# A minibinder for a Drechmeria coniospora cell wall galactomannoprotein

The target was a cell wall galactomannoprotein from the fungus Drechmeria coniospora, possibly a single domain of it.

Target sequence: MRFTNAFLLATLASASSTIYSEILLQDIEYAIETFSSRMIQNRQDINIDKVMTAVSELAPQLQVSVDELEKSKISGSEHNKNLLALGRSFHGTGRFIRVNVVTKKPMVQAHGRCQDMERAIDDIQVQFYRLGLYINGTVAAEDTANVSSYTEKILGELNIAKGEFTKDKCFNAKPSST

Starting binder, 67 residues: MNLISAVKIIMDKIAEISEKSDTSISFDDISDDSFEEIIDKYDDFMEKNDDTDSAYDVVQEAIDKLL

Folding the sequences together gives this model.
């Protein structure tokens, strides 16, 4: 939990909301980039524990920053510009998650982790849904159609990924009897 | 990793191509394999370089090969 950094910056950001805005958005991007690095590092060295850690830690990391954005009531044209820029990355981010998670399905099945993966993807989807709602409620009315579109695209990609790990499509190998 | 900057560049280039040509292309027209290749090339380039202008050229060249 990034409590110390977010707590300190919340008290300081009462004096400078532009800096607080930049830190919160940078934290969101850092969470996404950390996830991406972990997935690329594990493309060829297939380790179920490292993959599950990468996917499971993204949503809690996003949640910290999304919680603070919702509480902060930050407003202003620079904040909105940065939110829209983040929103433009949603579809590609969702696509990266889908591709890099779905290609791991055989490994997930072999280790009995189908339900864990489905839950982890759902948790990520919840945070991007919340983030999309926050952006849509913060930006100007003329931008809300674009934000809704960006959000629908990432939620759609995550729905496709999650659907590969439901009980209908993802079958856990039996545990060893030893 | 440079995922967010890579995807922003990809989306900007697709929009630019779609506005300036009779050939309409969407992000969905890029295959998953091509998308991953563009991301990997961009990430490899940015790990070795700080030249943002050259990074745009890496993505542009990769997108041009799809057309």
């Amino acid at each position: 939990m990034r409590f110390t950094n977010a707590f300190l910056l919340a008290t300081l950001a009462s004096a400078s909301s532009t800096i607080y805005s930049e830190i919160l958005l940078q934290d969101i991007e850092y969470a996404i980039e950390t996830f991406s690095s972990r997935m690329i590092q594990n493309r060829q060295d297939i380790n179920i524990d490292k993959v599950m850690t990468a996917v499971s830690e993204l949503a809690p990391q996003l949640q910290v920053s999304v919680d603070e954005l919702e509480k902060s009531k930050i407003s202003g044209s620079e904040h909105n510009k940065n939110l829209l820029a983040l929103g433009r990355s949603f579809h590609g981010t969702g696509r990266f998650i889908r591709v890099n998670v779905v290609t791991k399905k055989p490994m997930v099945q072999a280790h009995g982790r189908c339900q864990d993966m489905e839950r982890a993807i759902d948790d990520i989807q919840v945070q991007f849904y919340r983030l999309g709602l926050y952006i849509n409620g913060t930006v100007a009315a003329e931008d809300t159609a674009n934000v809704s579109s960006y959000t629908e695209k990432i939620l759609g990609e995550l729905n496709i990924a999650k659907g590969e790990f439901t009980k209908d499509k993802c079958f856990n190998a039996k545990p060893s009897s030893t | 990793m440079n995922l967010i900057s890579a995807v922003k560049i990809i989306m900007d280039k697709i929009a630019e191509i779609s506005e300036k040509s009779d050939t309409s292309i969407s992000f969905d027209d890029i295959s998953d394999d091509s998308f991953e290749e563009i991301i990997d090339k961009y990430d490899d380039f940015m790990e070795k370089n700080d030249d943002t202008d050259s990074a745009y050229d890496v993505v542009q060249e990769a997108i041009d090969k799809l057309l």

The site was mostly helical, with one target stretch running from E29 to I40, another from R88 to N100, and R43 in a loop. The binder met it with helix 1, helix 2 and the loop between them. All structures and outcomes here are a model's predictions, unverified by experiment. Each variant was built on the running best and compared with it, and mutations always refer to the binder.

## The binder's helices and connecting loop

The first variant combined I4→K and F35→A. I4 had rested against target E29, I32 and E33, and F35 against target G92, R95 and F96. Predicted affinity fell sharply, and the binder could not be placed reliably. Adding charge at one nonpolar contact while hollowing out another probably cost too much.

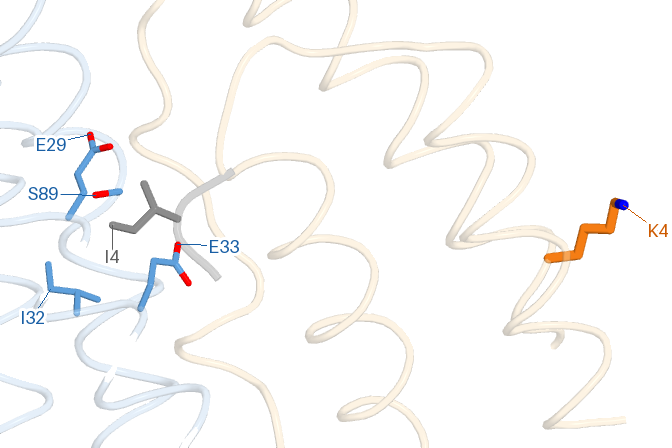
I4→K near target E29, I32, E33 and S89, with the old side chain gray, the new one orange and target residues blue. In every panel, a dashed line is a polar contact in that particular model; some don't hold up in repeat predictions, and the text doesn't count them.

F27→T and S31→Q altered the loop, where F27 lay across target H91, G92 and R95, and S31 grazed R95. The variant ranked far worse, with no dependable binding geometry. Threonine probably could not cover the ring's footprint.

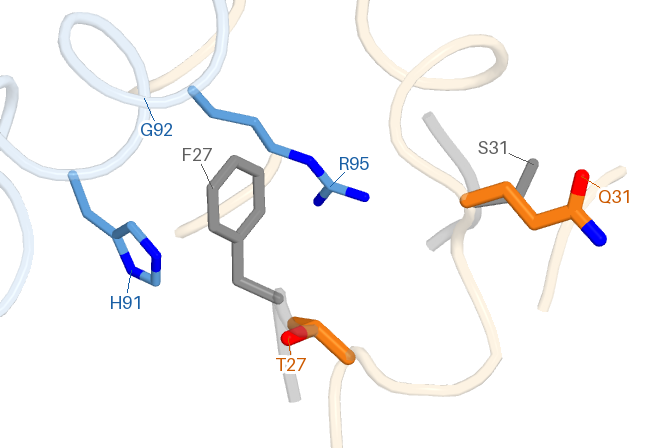
F27→T and S31→Q beside target H91, G92 and R95.

Next came L3→I, K8→E, I30→T and E36→S. L3 had touched target S36 and F96, and I30 had a backbone hydrogen bond to target R95. K8 and E36 formed salt bridges with target E29 and R43, respectively. The set was predicted to destabilize the complex severely, and its placement was uncertain. Repulsion between the new glutamate and target E29 was one possible cause.

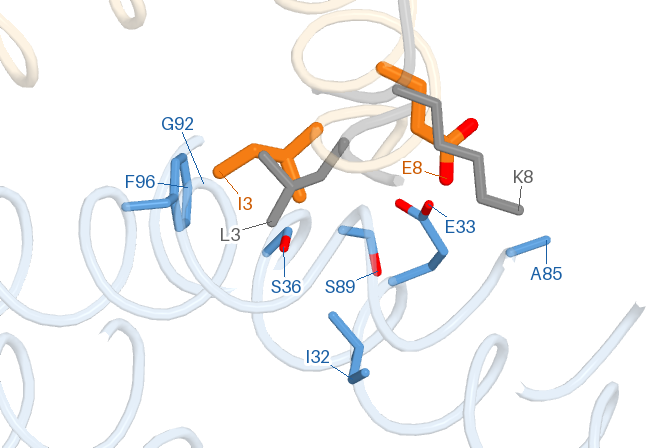
K8→E and L3→I with target I32, E33, S36, A85, S89 and F96.

L3→Y and I39→F enlarged residues near target F96, which L3 contacted and I39 only brushed. This was a much poorer predicted binder, without a reliable pose. The rings may have crowded each other or the target.

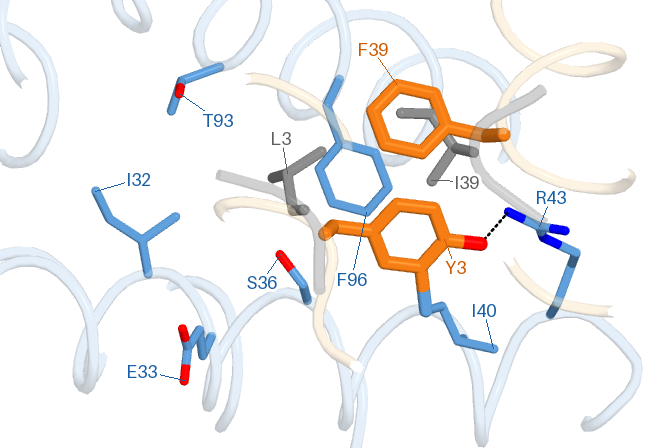
L3→Y and I39→F around target S36, I40 and F96.

Another variant carried F27→Y, S31→N, I39→T and D43→N. Beside F27's substantial contact, the other old residues only skimmed target R95, F96 and I40, respectively. It ranked far worse. Y27 kept the ring's contacts and N31 gained a backbone hydrogen bond to target R95, but T39 and N43 lost touch, and binder E36 lost its hydrogen bond to target N100. These modest shifts did not readily explain so large a drop.

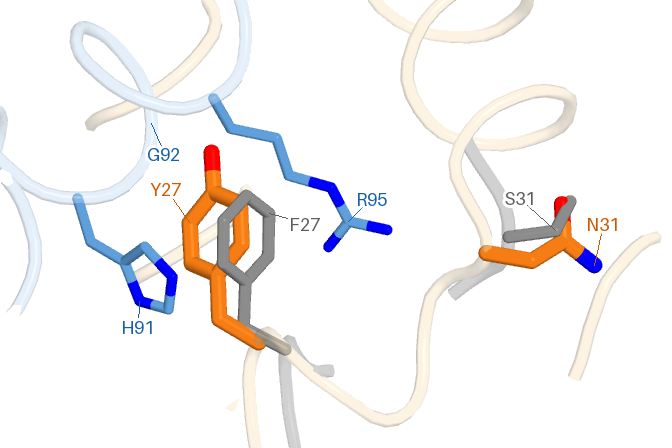
F27→Y and S31→N beside target H91, G92 and R95.

F27→I came with D32→Q, D40→Y and D43→G. F27 had covered target G92, D32 had paired with target R95 and R98, D40 with target R43, and D43 had grazed target I40. Predicted affinity dropped steeply. I27 missed target G92, hydrogen bonds replaced the salt bridges, and binder F35 slipped off target R95 and F96. Both charge pairing and packing probably suffered.

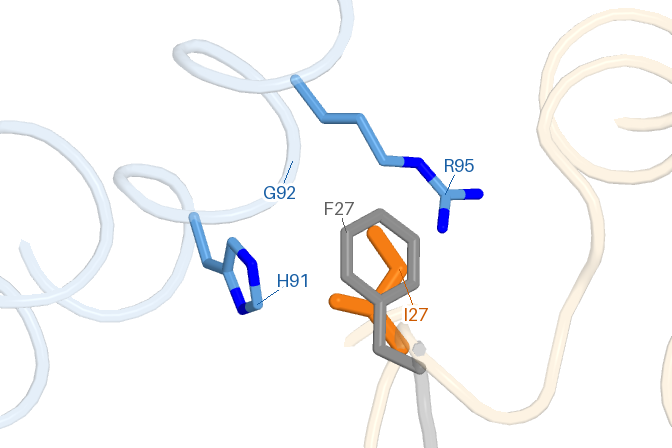
F27→I beside target H91, G92 and R95.

## Helix 1 and its neighbors

L3→Q and K8→I replaced the leucine on target S36 and F96 and the lysine paired with target E29. The variant was expected to be a much weaker binder, and no convincing pose emerged. Each new side chain seemed mismatched: polar against a ring, nonpolar beside an acid.

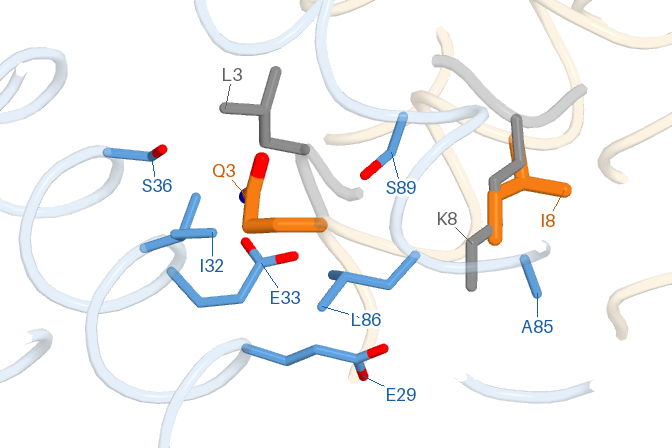
K8→I and L3→Q with target E29, I32, E33, S36 and A85.

K8→R and D32→H changed the partners of target E29 and of target R95 and R98. The pair ranked far worse, leaving the pose unresolved. Arginine preserved the charge, so losing the aspartate was the likelier cause, though neither was tested alone.

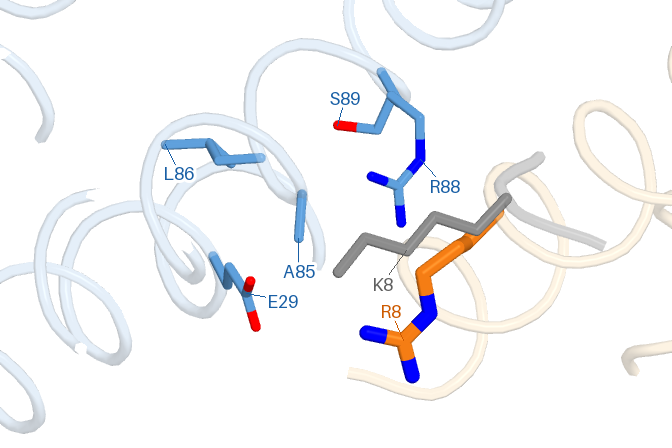
K8→R near target E29, A85, R88 and S89.

V7→I and Y56→K changed a valine lying against target S89 and G92 and a helix 3 tyrosine with no lasting target contact. The pair was predicted to stabilize the complex and became the running best. I7 touched the same residues, and K56 stayed clear of the target. The extra carbon may have filled the space over the glycine, although an indirect effect of K56 remained possible.

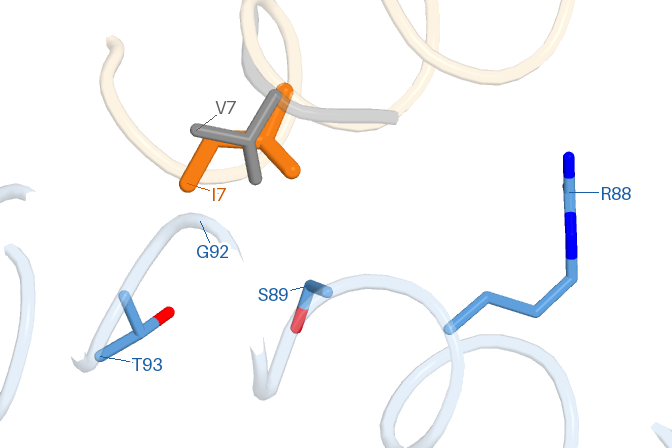
V7→I against target R88, S89, G92 and T93.

L3→F and K8→Y put rings where L3 met target S36 and F96, and where K8 now touched target A85 as well as E29. Predicted affinity fell greatly, and the model found no trustworthy arrangement. Crowding, the lost charge or both may have been responsible.

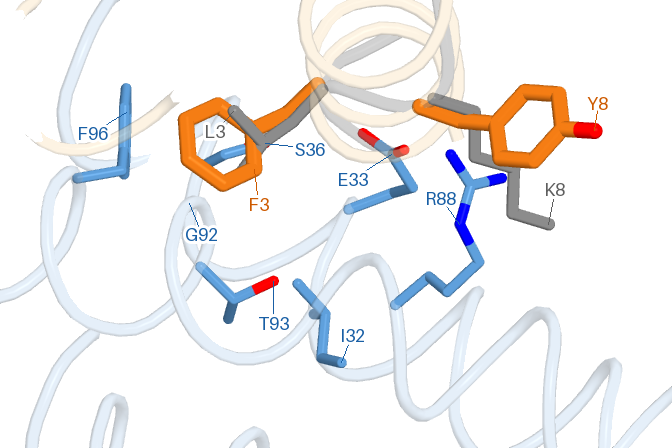
L3→F and K8→Y with target I32, E33, S36, R88 and F96.

## The target surface around G92 and R95

K8→E and F35→I replaced the lysine paired with target E29 and the ring spanning target G92, R95 and F96. The result was a far poorer predicted binder. E8 merely brushed target A85, and I35 only skimmed target R95. Binder I39 gained contact with target F96, but isoleucine at 35 apparently lacked the ring's reach.

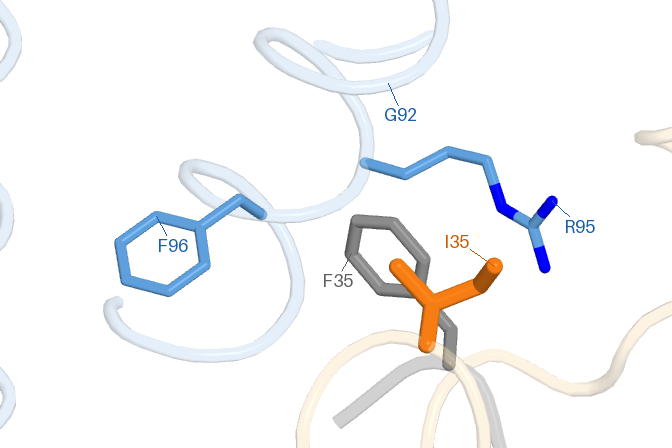
F35→I beside target G92, R95 and F96.

I7→Q and D40→E changed the residue on target S89 and G92 and the partner of target R43. The variant ranked far worse. E40 kept its salt bridge, and Q7 hydrogen-bonded to target T93 and the backbone of S89 and G92. However, binder K8 and D12 lost their salt bridges to target E29 and R88. The new hydrogen bonds may not have repaid the cost of burying an amide.

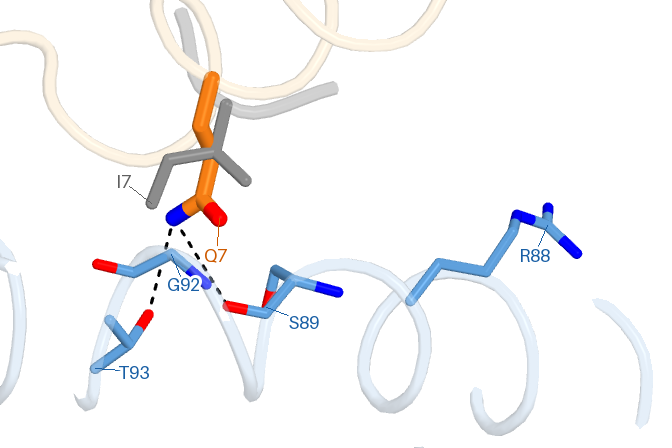
I7→Q against target R88, S89, G92 and T93.

D40→E, at the target R43 contact, was also tried with I30→T, whose backbone had bonded to target R95. The complex was predicted to be greatly destabilized, with no well-defined pose. Threonine can make the same backbone bond, so altered loop shape or the longer acid may have mattered.

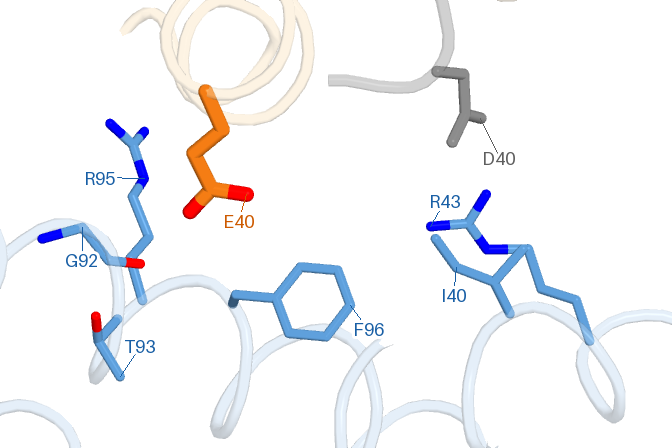
D40→E with target I40, R43, R95 and F96.

## The contact faces of helices 1 and 2

I4→L, M11→L, E36→L and D43→V came together. I4 had touched target E29, I32 and E33, while M11 grazed target R88. E36 had engaged target R43, V99 and N100, and D43 had no steady partner. Predicted affinity rose, and this became the running best. L4 stayed on target E29 and I32, L11 settled against R88, L36 covered F96 and V99, and V43 brushed I40. Added nonpolar contact probably outweighed the lost salt bridge, though no single mutation could be credited.

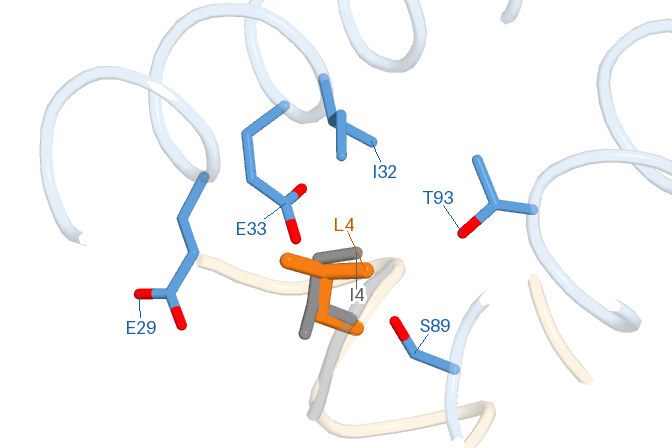
I4→L near target E29, I32, E33, S89 and T93.

L4→I, F27→L, I30→V and F35→Y changed the leucine on target E29 and I32 and the residues along target H91, G92, R95 and F96. The variant was expected to be a weaker binder. I4 and V30 kept their predecessors' contacts, and Y35 added a hydrogen bond to the target G92 backbone. L27 packed only against target H91, so reduced coverage there was a plausible cause.

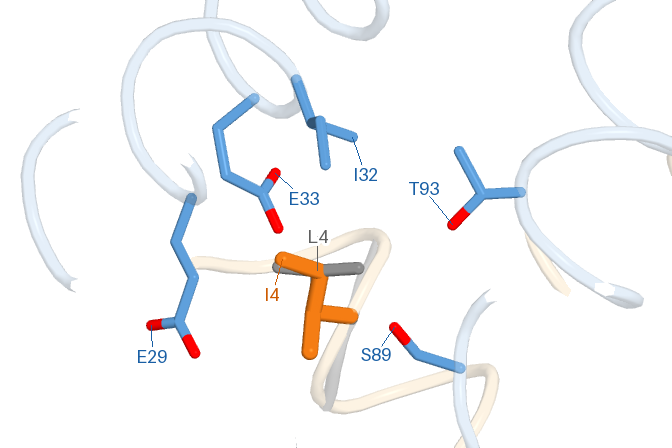
L4→I near target E29, I32, E33, S89 and T93.

I7→M, D28→N, D32→E and I39→M followed. I7 had rested on target S89 and G92, and I39 on target F96. D28 had skimmed target H91, R95 and K153, and D32 had paired with target R95 and R98. The variant ranked far worse and could not be positioned with confidence. Charge at 32 was preserved, so the longer side chains may have fitted poorly.

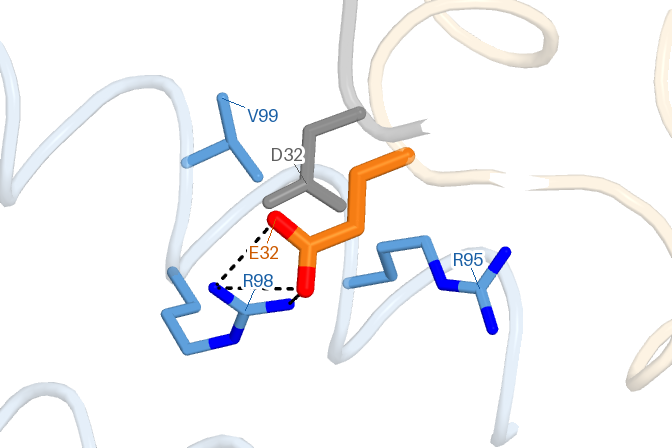
D32→E beside target R95, R98 and V99.

M1→Q and L3→E replaced the methionine now against target E29 and E33 and the leucine on target S36 and F96. Predicted affinity fell steeply. The binder shifted: Q1 lost contact, E3 only grazed target S37 and I40, and binder L4 left target E29 and I32. A charge at position 3 probably could not occupy the leucine's site.

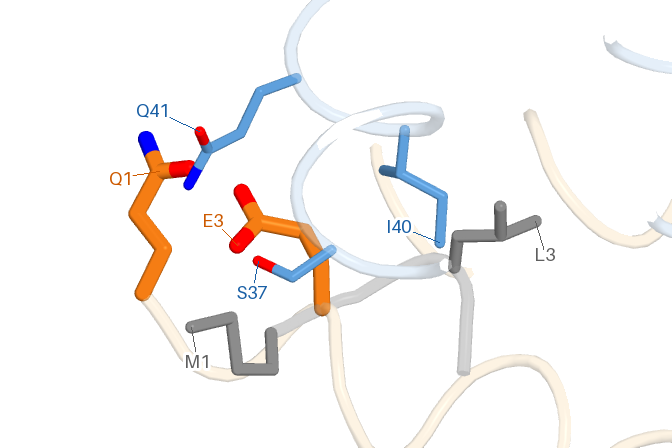
L3→E and M1→Q near target S37, I40 and Q41.

M1→F and L36→M changed that same methionine and the leucine covering target F96 and V99. This was a poorer predicted binder. M36 kept those contacts, but F1 moved to target S36 and I40. Binder N2 lost its backbone hydrogen bond to target E33, and binder F35 left target G92, suggesting a less snug fit.

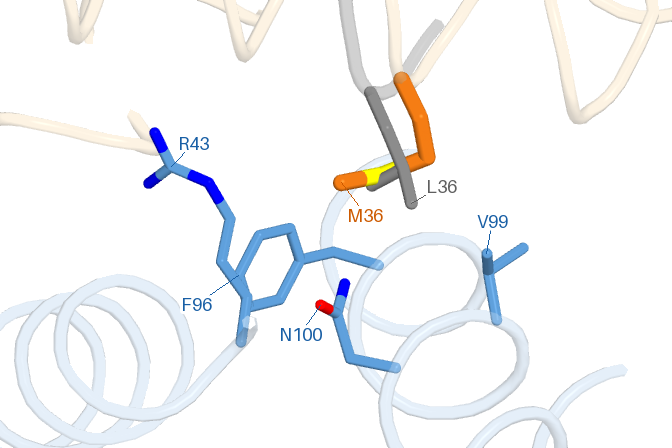
L36→M near target R43, F96, V99 and N100.

## The whole interface

The best design carried I4→L, V7→I, M11→L, E36→L, D43→V and Y56→K. It ranked better than the start, with a confidently predicted interface.

Final binder: MNLLSAIKIILDKIAEISEKSDTSISFDDISDDSFLEIIDKYVDFMEKNDDTDSAKDVVQEAIDKLL

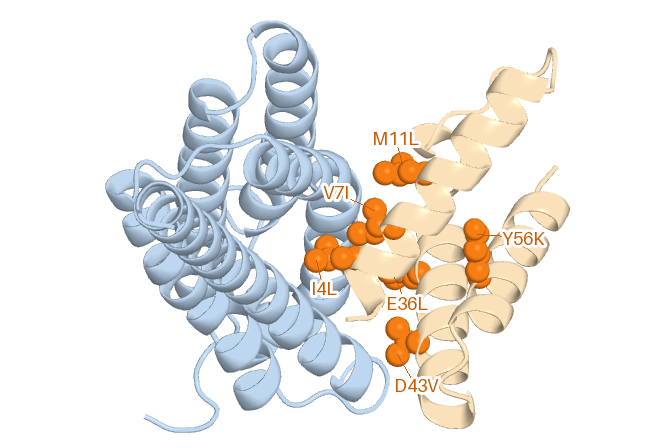
The final complex, with the target pale blue, the binder pale orange and side chains that differ from the start as orange spheres.

Because mutations always came in groups, preferences at individual positions remained inferences. The predictions favored a nonpolar binder face: L3, L36 and I39 around target F96, L4 against target E29 and I32, I7 over target S89 and G92, and L11 along target R88. They favored phenylalanine at binder positions 27 and 35, covering target G92 and R95.

Around this core, they favored binder aspartates facing target arginines: D12 at R88, D32 at R95 and R98, and D40 at R43. Backbone hydrogen bonds tied the start of helix 1 to target E33 and the loop to target R95.

The predictions argued against polar or charged residues at binder positions 3, 4 and 7, rings at 3, smaller side chains at 27 and 35, and replacing D32. Every variant that changed K8 also ranked far worse, although its salt bridge was absent from the final interface. Extra hydrogen bonds did not make up for lost packing or charge pairing.